An antibody Fv against bacterial acyl carrier protein

The target is a bacterial acyl carrier protein, the small, acidic protein that holds growing chains during fatty acid synthesis. The site spans helices and adjoining loops, where carboxylates lie among a few nonpolar side chains.

Target sequence: MNDQQQRVFALIAEQLAVPEADISEGSRLVDDLGADSLDLVELTMALEEAFGLELSDDQADQLVTVGDVLSFLASAETTASH

Starting design: VH: QVQLQQSGPGLVKPSGTLSLTCAVSGASVSSGLLFSWVRQSPGRGLEWIGGIFNKGIKNYSPSLKSRVTMSVDQPKNQFSLHLTSVTAADTAVYYCARFSRRSAYWGQGTLVTVSS VL: DIQLTQSPSSLSVSVGDRVTITCRASQAINKKLAWYQQKPGKAPKLLLYAADRLQSGVPSRFSGSGSGTDFTLTISSLQPEDFATYYCQHVSEYVFFGGGTKVEIK

A model of the two together, with the target as the first chain:
């Protein structure tokens, strides 16, 4: 598990108030981790702040699993590293 | 440093309209978090009046819904409360607030007295 | 529609006492419960969120527990600055408050 994955797991655990041990890449934010609409808005804001990026409403809506979050950040990191 | 600053008159005549405005700094009123009005009558508990949520959805307390409207002035980063047909029972301290799962920010409170 | 029922409505206690306040939700809300402290003339202050997580700057003598419908706020050793009214809250697209618990110091 790389440093960014650890940061994402820790951030999701904090924002959703769930044990980090209960989180995996396949975990669904709503159905498995109990996020509601308010949690998803706040999680999006936390991701933007922690990683210095902006998500459009469409991009935020596509984040269904923890793996979706990781994939989005991997794509954004590749773009930003240039 | 999210800050909520309230403005509006502290005295309203019976059957009139109570109008208050909350100016938000350090955060966007369009953020999608719950921007609310809450009131507290003297010696009583907190009563949620209504809120503006993600994508501009407005929800009001069922007991006040027929008399309440809320609005957003996005260029000024403000949101407002309008409560019509007021009586002495509407005398209270009114707060604006922003709620999330993990945080709460409150305005300074405005005592609104409904009196002739 | 969700109701939050707090008990007791008031307490008269001494400095150093352990204080326990309960909040019961009319339906399950998982851990989506917050606790607030309000002193006279002031806006409420968030103490705990997610049932058991302390807000930054809140003393460790405050703790929370519960999930589902039954929630507890505990003050392990009451201090003079802890006299206040305490409220539980659930937030979704609507906001629900408990009726409050007034804690008075003898």
């Amino acid at each position: 598990m790389n440093d960014q994955q650890q940061r994402v797991f820790a951030l999701i655990a904090e924002q959703l108030a769930v044990p980090e041990a209960d989180i995996s890449e396949g975990s669904r934010l709503v159905d498995d981790l109990g996020a509601d609409s308010l949690d998803l808005v706040e999680l999006t804001m936390a991701l933007e702040e922690a990683f210095g990026l902006e998500l459009s409403d469409d991009q935020a809506d596509q984040l269904v699993t923890v793996g979706d979050v990781l994939s989005f950040l991997a794509s954004a990191e590749t773009t930003a590293s240039h | 440093q999210v800050q909520l600053q309230q403005s509006g008159p502290g005295l309203v005549k019976p059957s009139g309209t109570l109008s208050l405005t909350c100016a938000v700094s350090g955060a966007s009123v369009s953020s999608g978090l719950l921007f609310s009005w809450v009131r507290q009558s003297p010696g009583r508990g907190l009563e949620w009046i209504g809120g503006i949520f993600n994508k501009g959805i407005k929800n009001y307390s069922p007991s006040l819904k027929s008399r309440v409207t809320m609005s957003v002035d996005q260029p000024k980063n403000q949101f407002s409360l309008h409560l019509t047909s007021v009586t002495a029972a509407d005398t209270a301290v009114y707060y604006c607030a922003r709620f999330s799962r993990r945080s709460a920010y409150w305005g300074q409170g405005t005592l609104v007295t409904v009196s002739s | 529609d969700i109701q939050l029922t707090q008990s007791p409505s008031s307490l008269s206690v001494s400095v150093g006492d352990r204080v326990t306040i309960t909040c019961r939700a009319s339906q399950a809300i998982n851990k989506k419960l917050a606790w607030y402290q309000q002193k006279p003339g002031k806006a409420p202050k968030l103490l705990l969120y997610a049932a058991d997580r302390l807000q930054s700057g809140v003393p460790s003598r405050f703790s929370g527990s519960g999930s589902g419908t039954d929630f507890t706020l505990t003050i392990s050793s009451l201090q003079p600055e802890d006299f206040a009214t305490y409220y539980c809250q659930h937030v979704s697209e609507y906001v629900f408050f408990g009726g409050g618990t007034k804690v008075e110091i003898k």

Every structure and outcome here is computed, and none is measured. Antibody residues are labelled VH or VL and numbered sequentially along each chain; unlabelled residues belong to the target. Each step is compared with the working design, the best so far, which changes only where stated.

Step 1. The mutation is VH phenylalanine 53 to isoleucine, in CDR-H2, where the ring packs on Ser37 and Leu38. It is predicted to be very harmful. Isoleucine makes no steady contact, and VH Asn54 loses Val41. The shorter, branched side chain probably cannot cover the same surface.

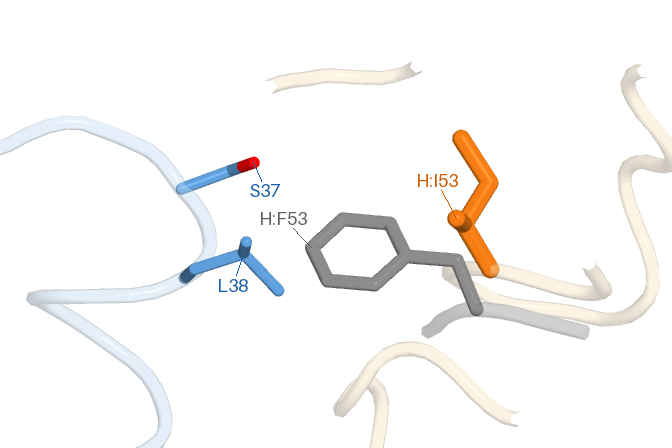
VH phenylalanine 53 to isoleucine near Ser37 and Leu38, with the old side chain gray, the new one orange and target residues blue. Only one of the repeated predictions is pictured each time, with dashes for its possible hydrogen bonds; the discussion ignores those that don't recur across predictions.

Step 2. VH lysine 55, a CDR-H2 residue that grazes Asp61, changes to arginine. This is predicted to be helpful and enters the working design. Arginine forms salt bridges with Asp57 and Asp61, packs on Asp57 and hydrogen-bonds to its backbone. Its broad guanidinium group likely spans acids that lysine hardly reaches.

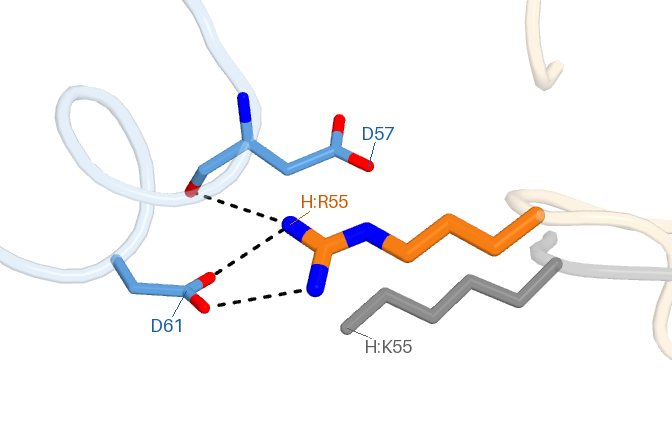
VH lysine 55 to arginine, with Asp57 and Asp61.

Step 3. VH phenylalanine 53 to proline comes with VH arginine 102 to lysine, in CDR-H3. The ring rests on Ser37, Leu38 and Val41; the arginine salt-bridges Glu14 and packs on Glu14, Gln15 and Glu42. The pair is predicted to be very harmful. Lysine keeps the bridge and the Glu42 contact, but proline has no steady partner, and VH Arg55 loosens on Asp57. Step 1 makes the missing ring the likelier cause, though neither mutation is isolated.

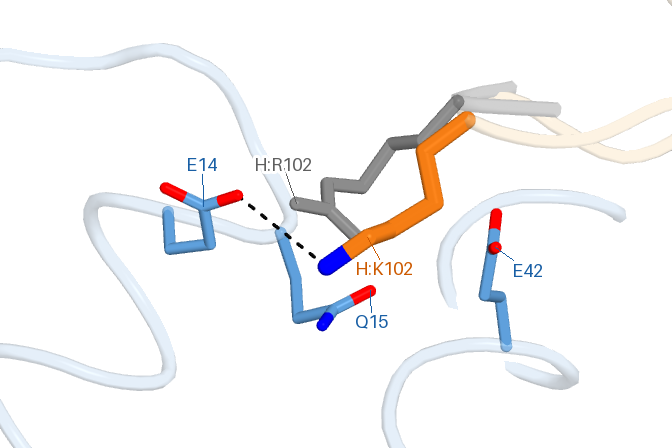
VH arginine 102 to lysine, with Glu14, Gln15 and Glu42.

Step 4. In CDR-H3, VH serine 100 changes to methionine and VH arginine 102 to serine. The former hydrogen-bonds to Glu42, and the latter contacts Glu14, Gln15 and Glu42. Together they are predicted to be harmful. Methionine packs on Glu42, which the new serine only brushes. Losing the hydrogen bond, the Glu14 salt bridge or both could be responsible.

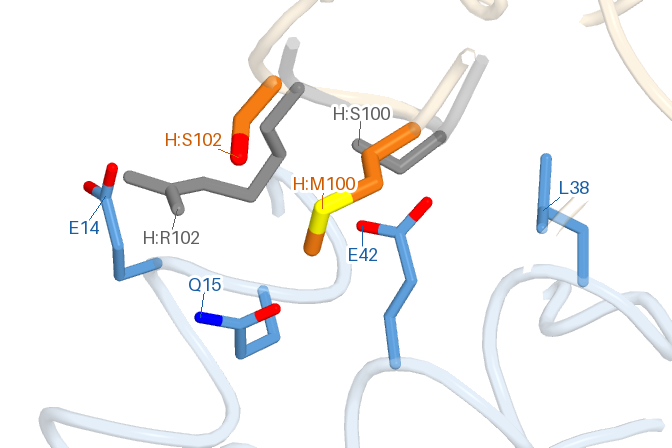
VH serine 100 to methionine and arginine 102 to serine, with Glu14, Gln15, Leu38 and Glu42.

Step 5. VH arginine 102 to isoleucine, alone, replaces the residue that bridges Glu14 and lies against Gln15 and Glu42. The prediction is that this is harmful. Isoleucine only skims all three, and VL Lys32 stops packing on Asp36. This acidic patch appears to need reach and positive charge.

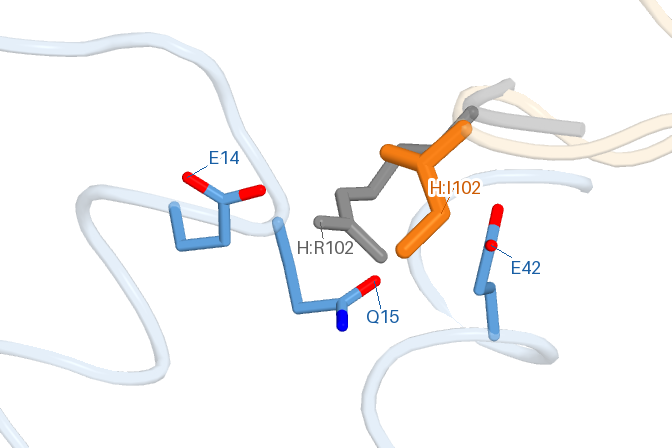
VH arginine 102 to isoleucine, with Glu14, Gln15 and Glu42.

Step 6. VH arginine 102 to glutamine is paired with VL glutamate 93 to lysine, in CDR-L3. The arginine bridges Glu14, while the glutamate hydrogen-bonds to Ser37. The combination is predicted to be very harmful. The complex can no longer be placed with confidence, so there are no reliable contacts to explain the result or divide the blame.

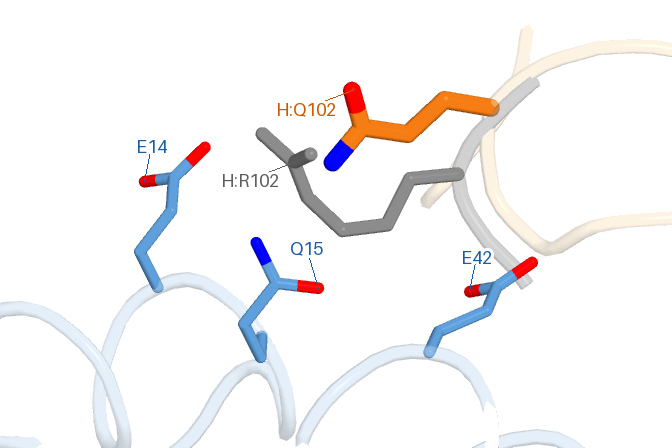
VH arginine 102 to glutamine, with Glu14, Gln15 and Glu42.

Step 7. In CDR-H1, VH serine 31, which packs on Met45, changes to glycine, and VH glycine 32, which grazes Val41, changes to aspartate. The predicted effect is harmful. The new glycine loses Met45, and aspartate only brushes Val41 and Met45. Lost packing, a charge beside nonpolar residues or an altered loop shape may contribute.

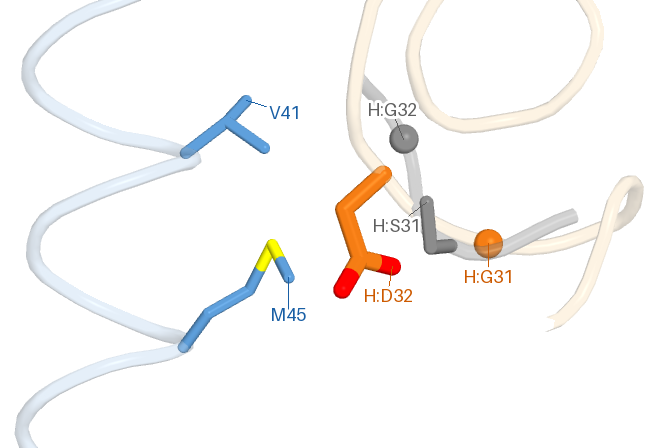
VH serine 31 to glycine and glycine 32 to aspartate, with Val41 and Met45.

Step 8. VL arginine 53 to phenylalanine alters a CDR-L2 residue that salt-bridges Glu14 and packs on Ala17. The swap is predicted to be harmless, with no clear gain. The ring keeps Ala17 but gives up the bridge, perhaps tolerably because VH Arg102 also pairs with Glu14.

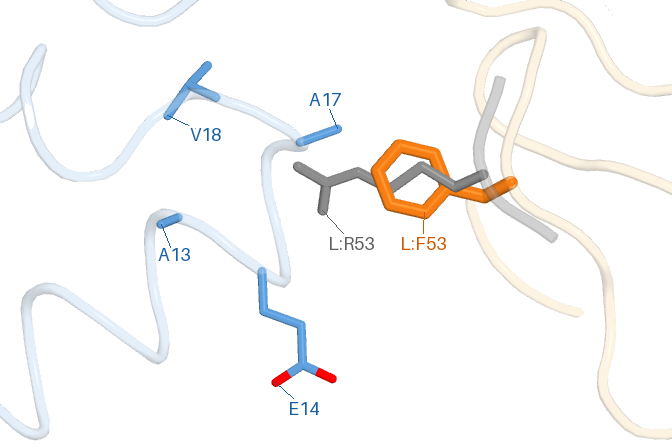
VL arginine 53 to phenylalanine, with Ala13, Glu14, Ala17 and Val18.

Step 9. The mutation is VH arginine 101 to lysine, in CDR-H3. Arginine bridges Asp36 and Asp39 and makes a backbone hydrogen bond to Glu42. Predicted to be helpful, the change joins the working design. Lysine keeps those bonds and adds packing on Leu38, Asp39 and Glu42, suggesting that its slimmer tip fits better. The gain comes even though VH Ser100 loses its Glu42 hydrogen bond, VH Arg102 leaves Gln15 and Glu42, and VL Glu93 nears the like-charged Asp36.

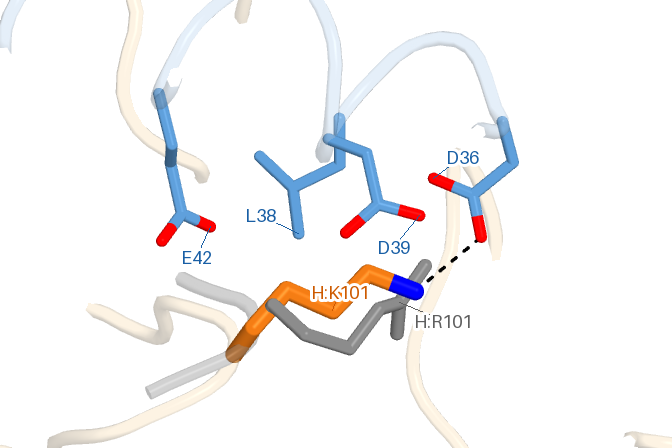
VH arginine 101 to lysine, with Asp36, Leu38, Asp39 and Glu42.

Step 10. VH lysine 101, bridging Asp36 and Asp39, changes to histidine. This is predicted to be harmful. Histidine hydrogen-bonds to Asp36 and packs on Asp36, Leu38 and Asp39, but both salt bridges and the backbone bond to Glu42 disappear. Contacts regained elsewhere do not compensate, probably because the aspartates need a full positive charge.

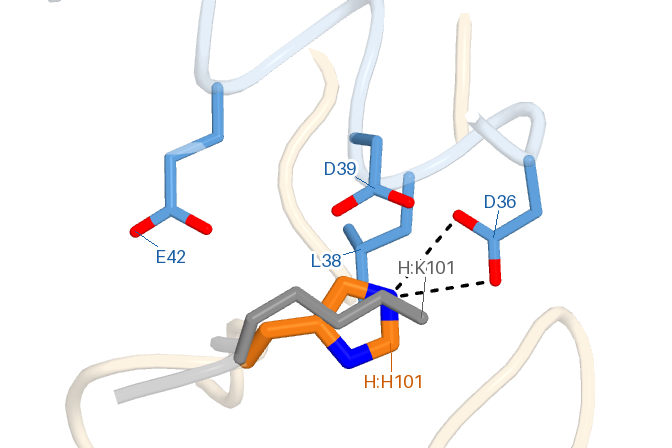
VH lysine 101 to histidine, with Asp36, Leu38, Asp39 and Glu42.

Step 11. VH serine 100 to proline accompanies VL serine 92 to aspartate, in CDR-L3. The first serine grazes Leu38 and Glu42; the second packs on Asp36. The two are predicted to be harmful together. Proline brushes Glu42, and aspartate still packs on Asp36. Charge repulsion or a constrained CDR-H3 could explain the loss.

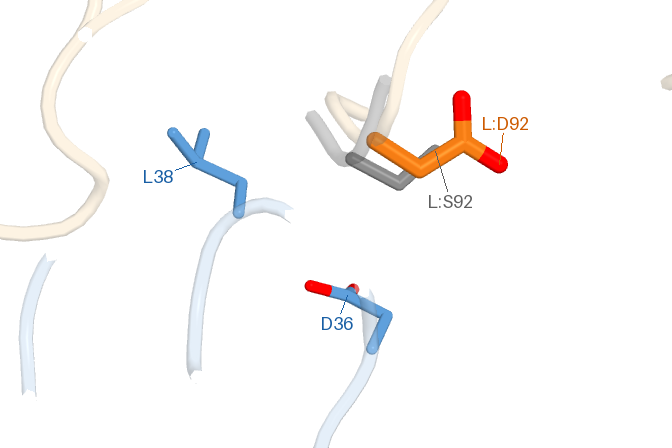
VL serine 92 to aspartate, with Asp36 and Leu38.

Step 12. VH arginine 102 to isoleucine returns, now beside VH Lys101. Here arginine packs on Glu14, salt-bridges it and hydrogen-bonds to its backbone. Again the mutation is predicted to be harmful. Isoleucine scarcely reaches Glu14, and VL Arg53 loses Ala17. Since the Gln15 and Glu42 packing is already gone, Glu14 looks like the important partner.

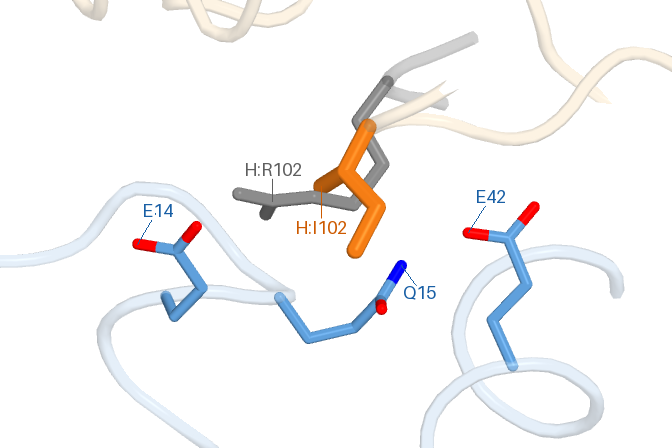
VH arginine 102 to isoleucine, with Glu14, Gln15 and Glu42.

Step 13. VL serine 92, which rests on Asp36, changes to leucine. The predicted effect is harmless, leaving the design about level. Leucine lightly touches Asp36 and Leu38, VH Ser100 regains its Glu42 hydrogen bond, and VL Glu93 moves away from Asp36. These shifts may offset the lost packing.

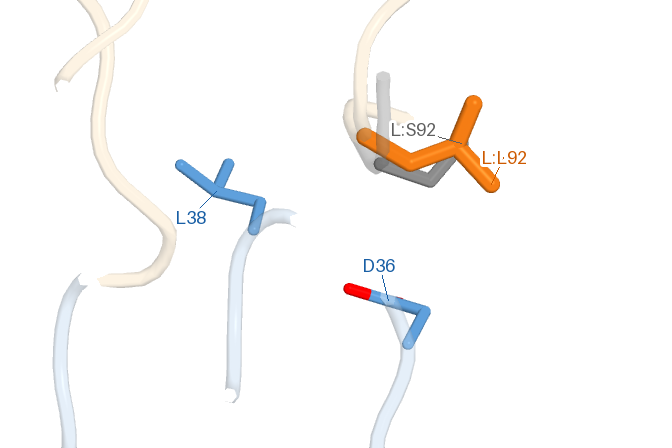
VL serine 92 to leucine, with Asp36 and Leu38.

Step 14. VH leucine 33 to isoleucine reshapes a CDR-H1 side chain lying on Glu42 and Met45. It is predicted to be harmless but no better. Isoleucine keeps both contacts, as might be expected of a similarly sized nonpolar residue.

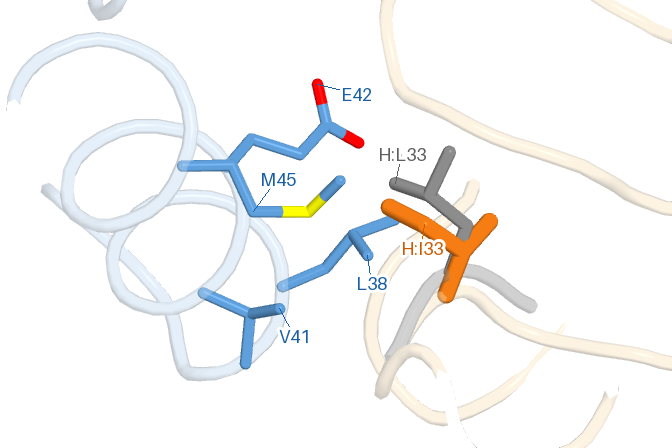
VH leucine 33 to isoleucine, with Leu38, Val41, Glu42 and Met45.

Step 15. VH leucine 33, still against Glu42 and Met45, changes to phenylalanine. This is predicted to be harmless, with little change either way. The ring keeps only Met45, suggesting that nonpolar contact there matters more than exact shape.

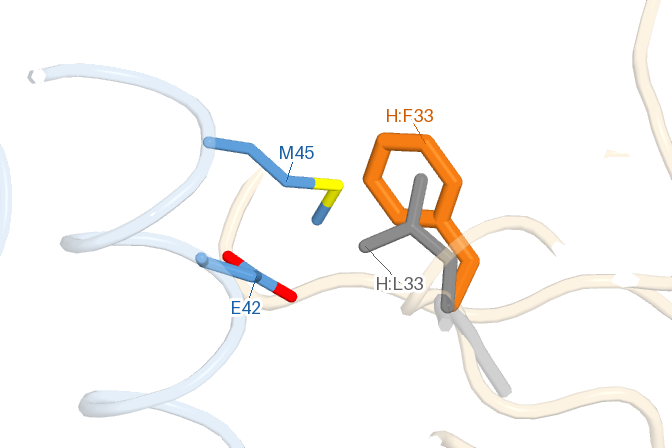
VH leucine 33 to phenylalanine, with Glu42 and Met45.

Step 16. VH serine 31 to glutamate comes with VL glutamate 93 to aspartate. The serine grazes Met45, and the VL glutamate sits near Asp36. The pair is predicted to be helpful, and the working design takes both. VH Glu31 still just brushes Met45, while the shorter VL Asp93 makes no steady contact. Reduced repulsion is plausible, but steps 13 and 14 also separate VL Glu93 from Asp36 without a gain, so neither mutation can be credited alone.

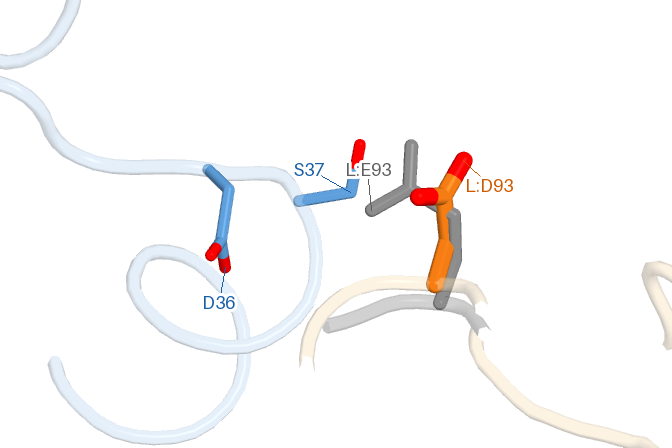
VL glutamate 93 to aspartate, with Asp36 and Ser37.

Step 17. VH leucine 34 to tryptophan enlarges a CDR-H1 residue that hardly reaches Leu38. The prediction is that it is harmful. Tryptophan packs on Leu38, but VL Ser92 loses Asp36. The bulky ring may displace its neighbours.

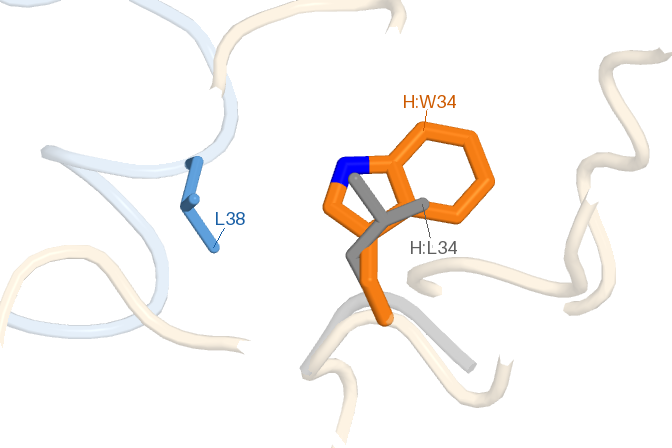
VH leucine 34 to tryptophan, with Leu38.

The best design is that of step 16, carrying VH Glu31, VH Arg55, VH Lys101 and VL Asp93. It is predicted to be far better than the start, with a confidently modelled interface.

Final design: VH: QVQLQQSGPGLVKPSGTLSLTCAVSGASVSEGLLFSWVRQSPGRGLEWIGGIFNRGIKNYSPSLKSRVTMSVDQPKNQFSLHLTSVTAADTAVYYCARFSKRSAYWGQGTLVTVSS VL: DIQLTQSPSSLSVSVGDRVTITCRASQAINKKLAWYQQKPGKAPKLLLYAADRLQSGVPSRFSGSGSGTDFTLTISSLQPEDFATYYCQHVSDYVFFGGGTKVEIK

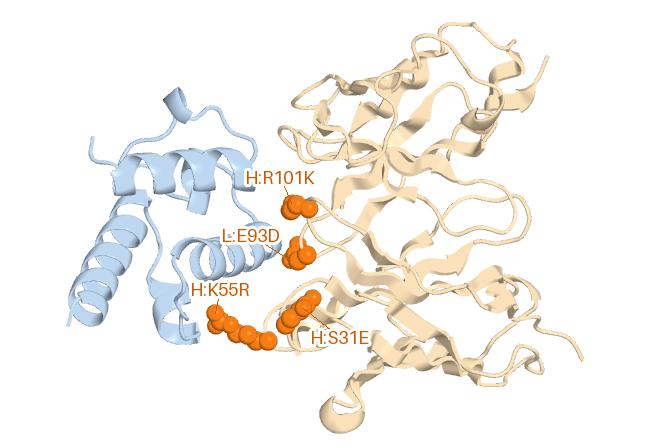
The final complex, with the target pale blue, the antibody pale orange and side chains that differ from the start as orange spheres.

The predictions favor positive charges matched to each acidic patch. Asp36 and Asp39 prefer lysine at VH 101 and also pair with VL Lys32. Asp57 and Asp61 prefer arginine at VH 55, and Glu14 is well served by arginine at VH 102. Between these patches, the predictions favor keeping VH Phe53 near Ser37 and a nonpolar residue at VH 33 against Met45, while VL Val91 covers Leu38. VL 53 tolerates phenylalanine and VL 92 tolerates leucine. The changes to avoid are uncharged residues at VH 101 or 102, loss of the ring at VH 53 and tryptophan at VH 34. Acids close to Asp36 also merit caution, though that evidence comes from paired mutations.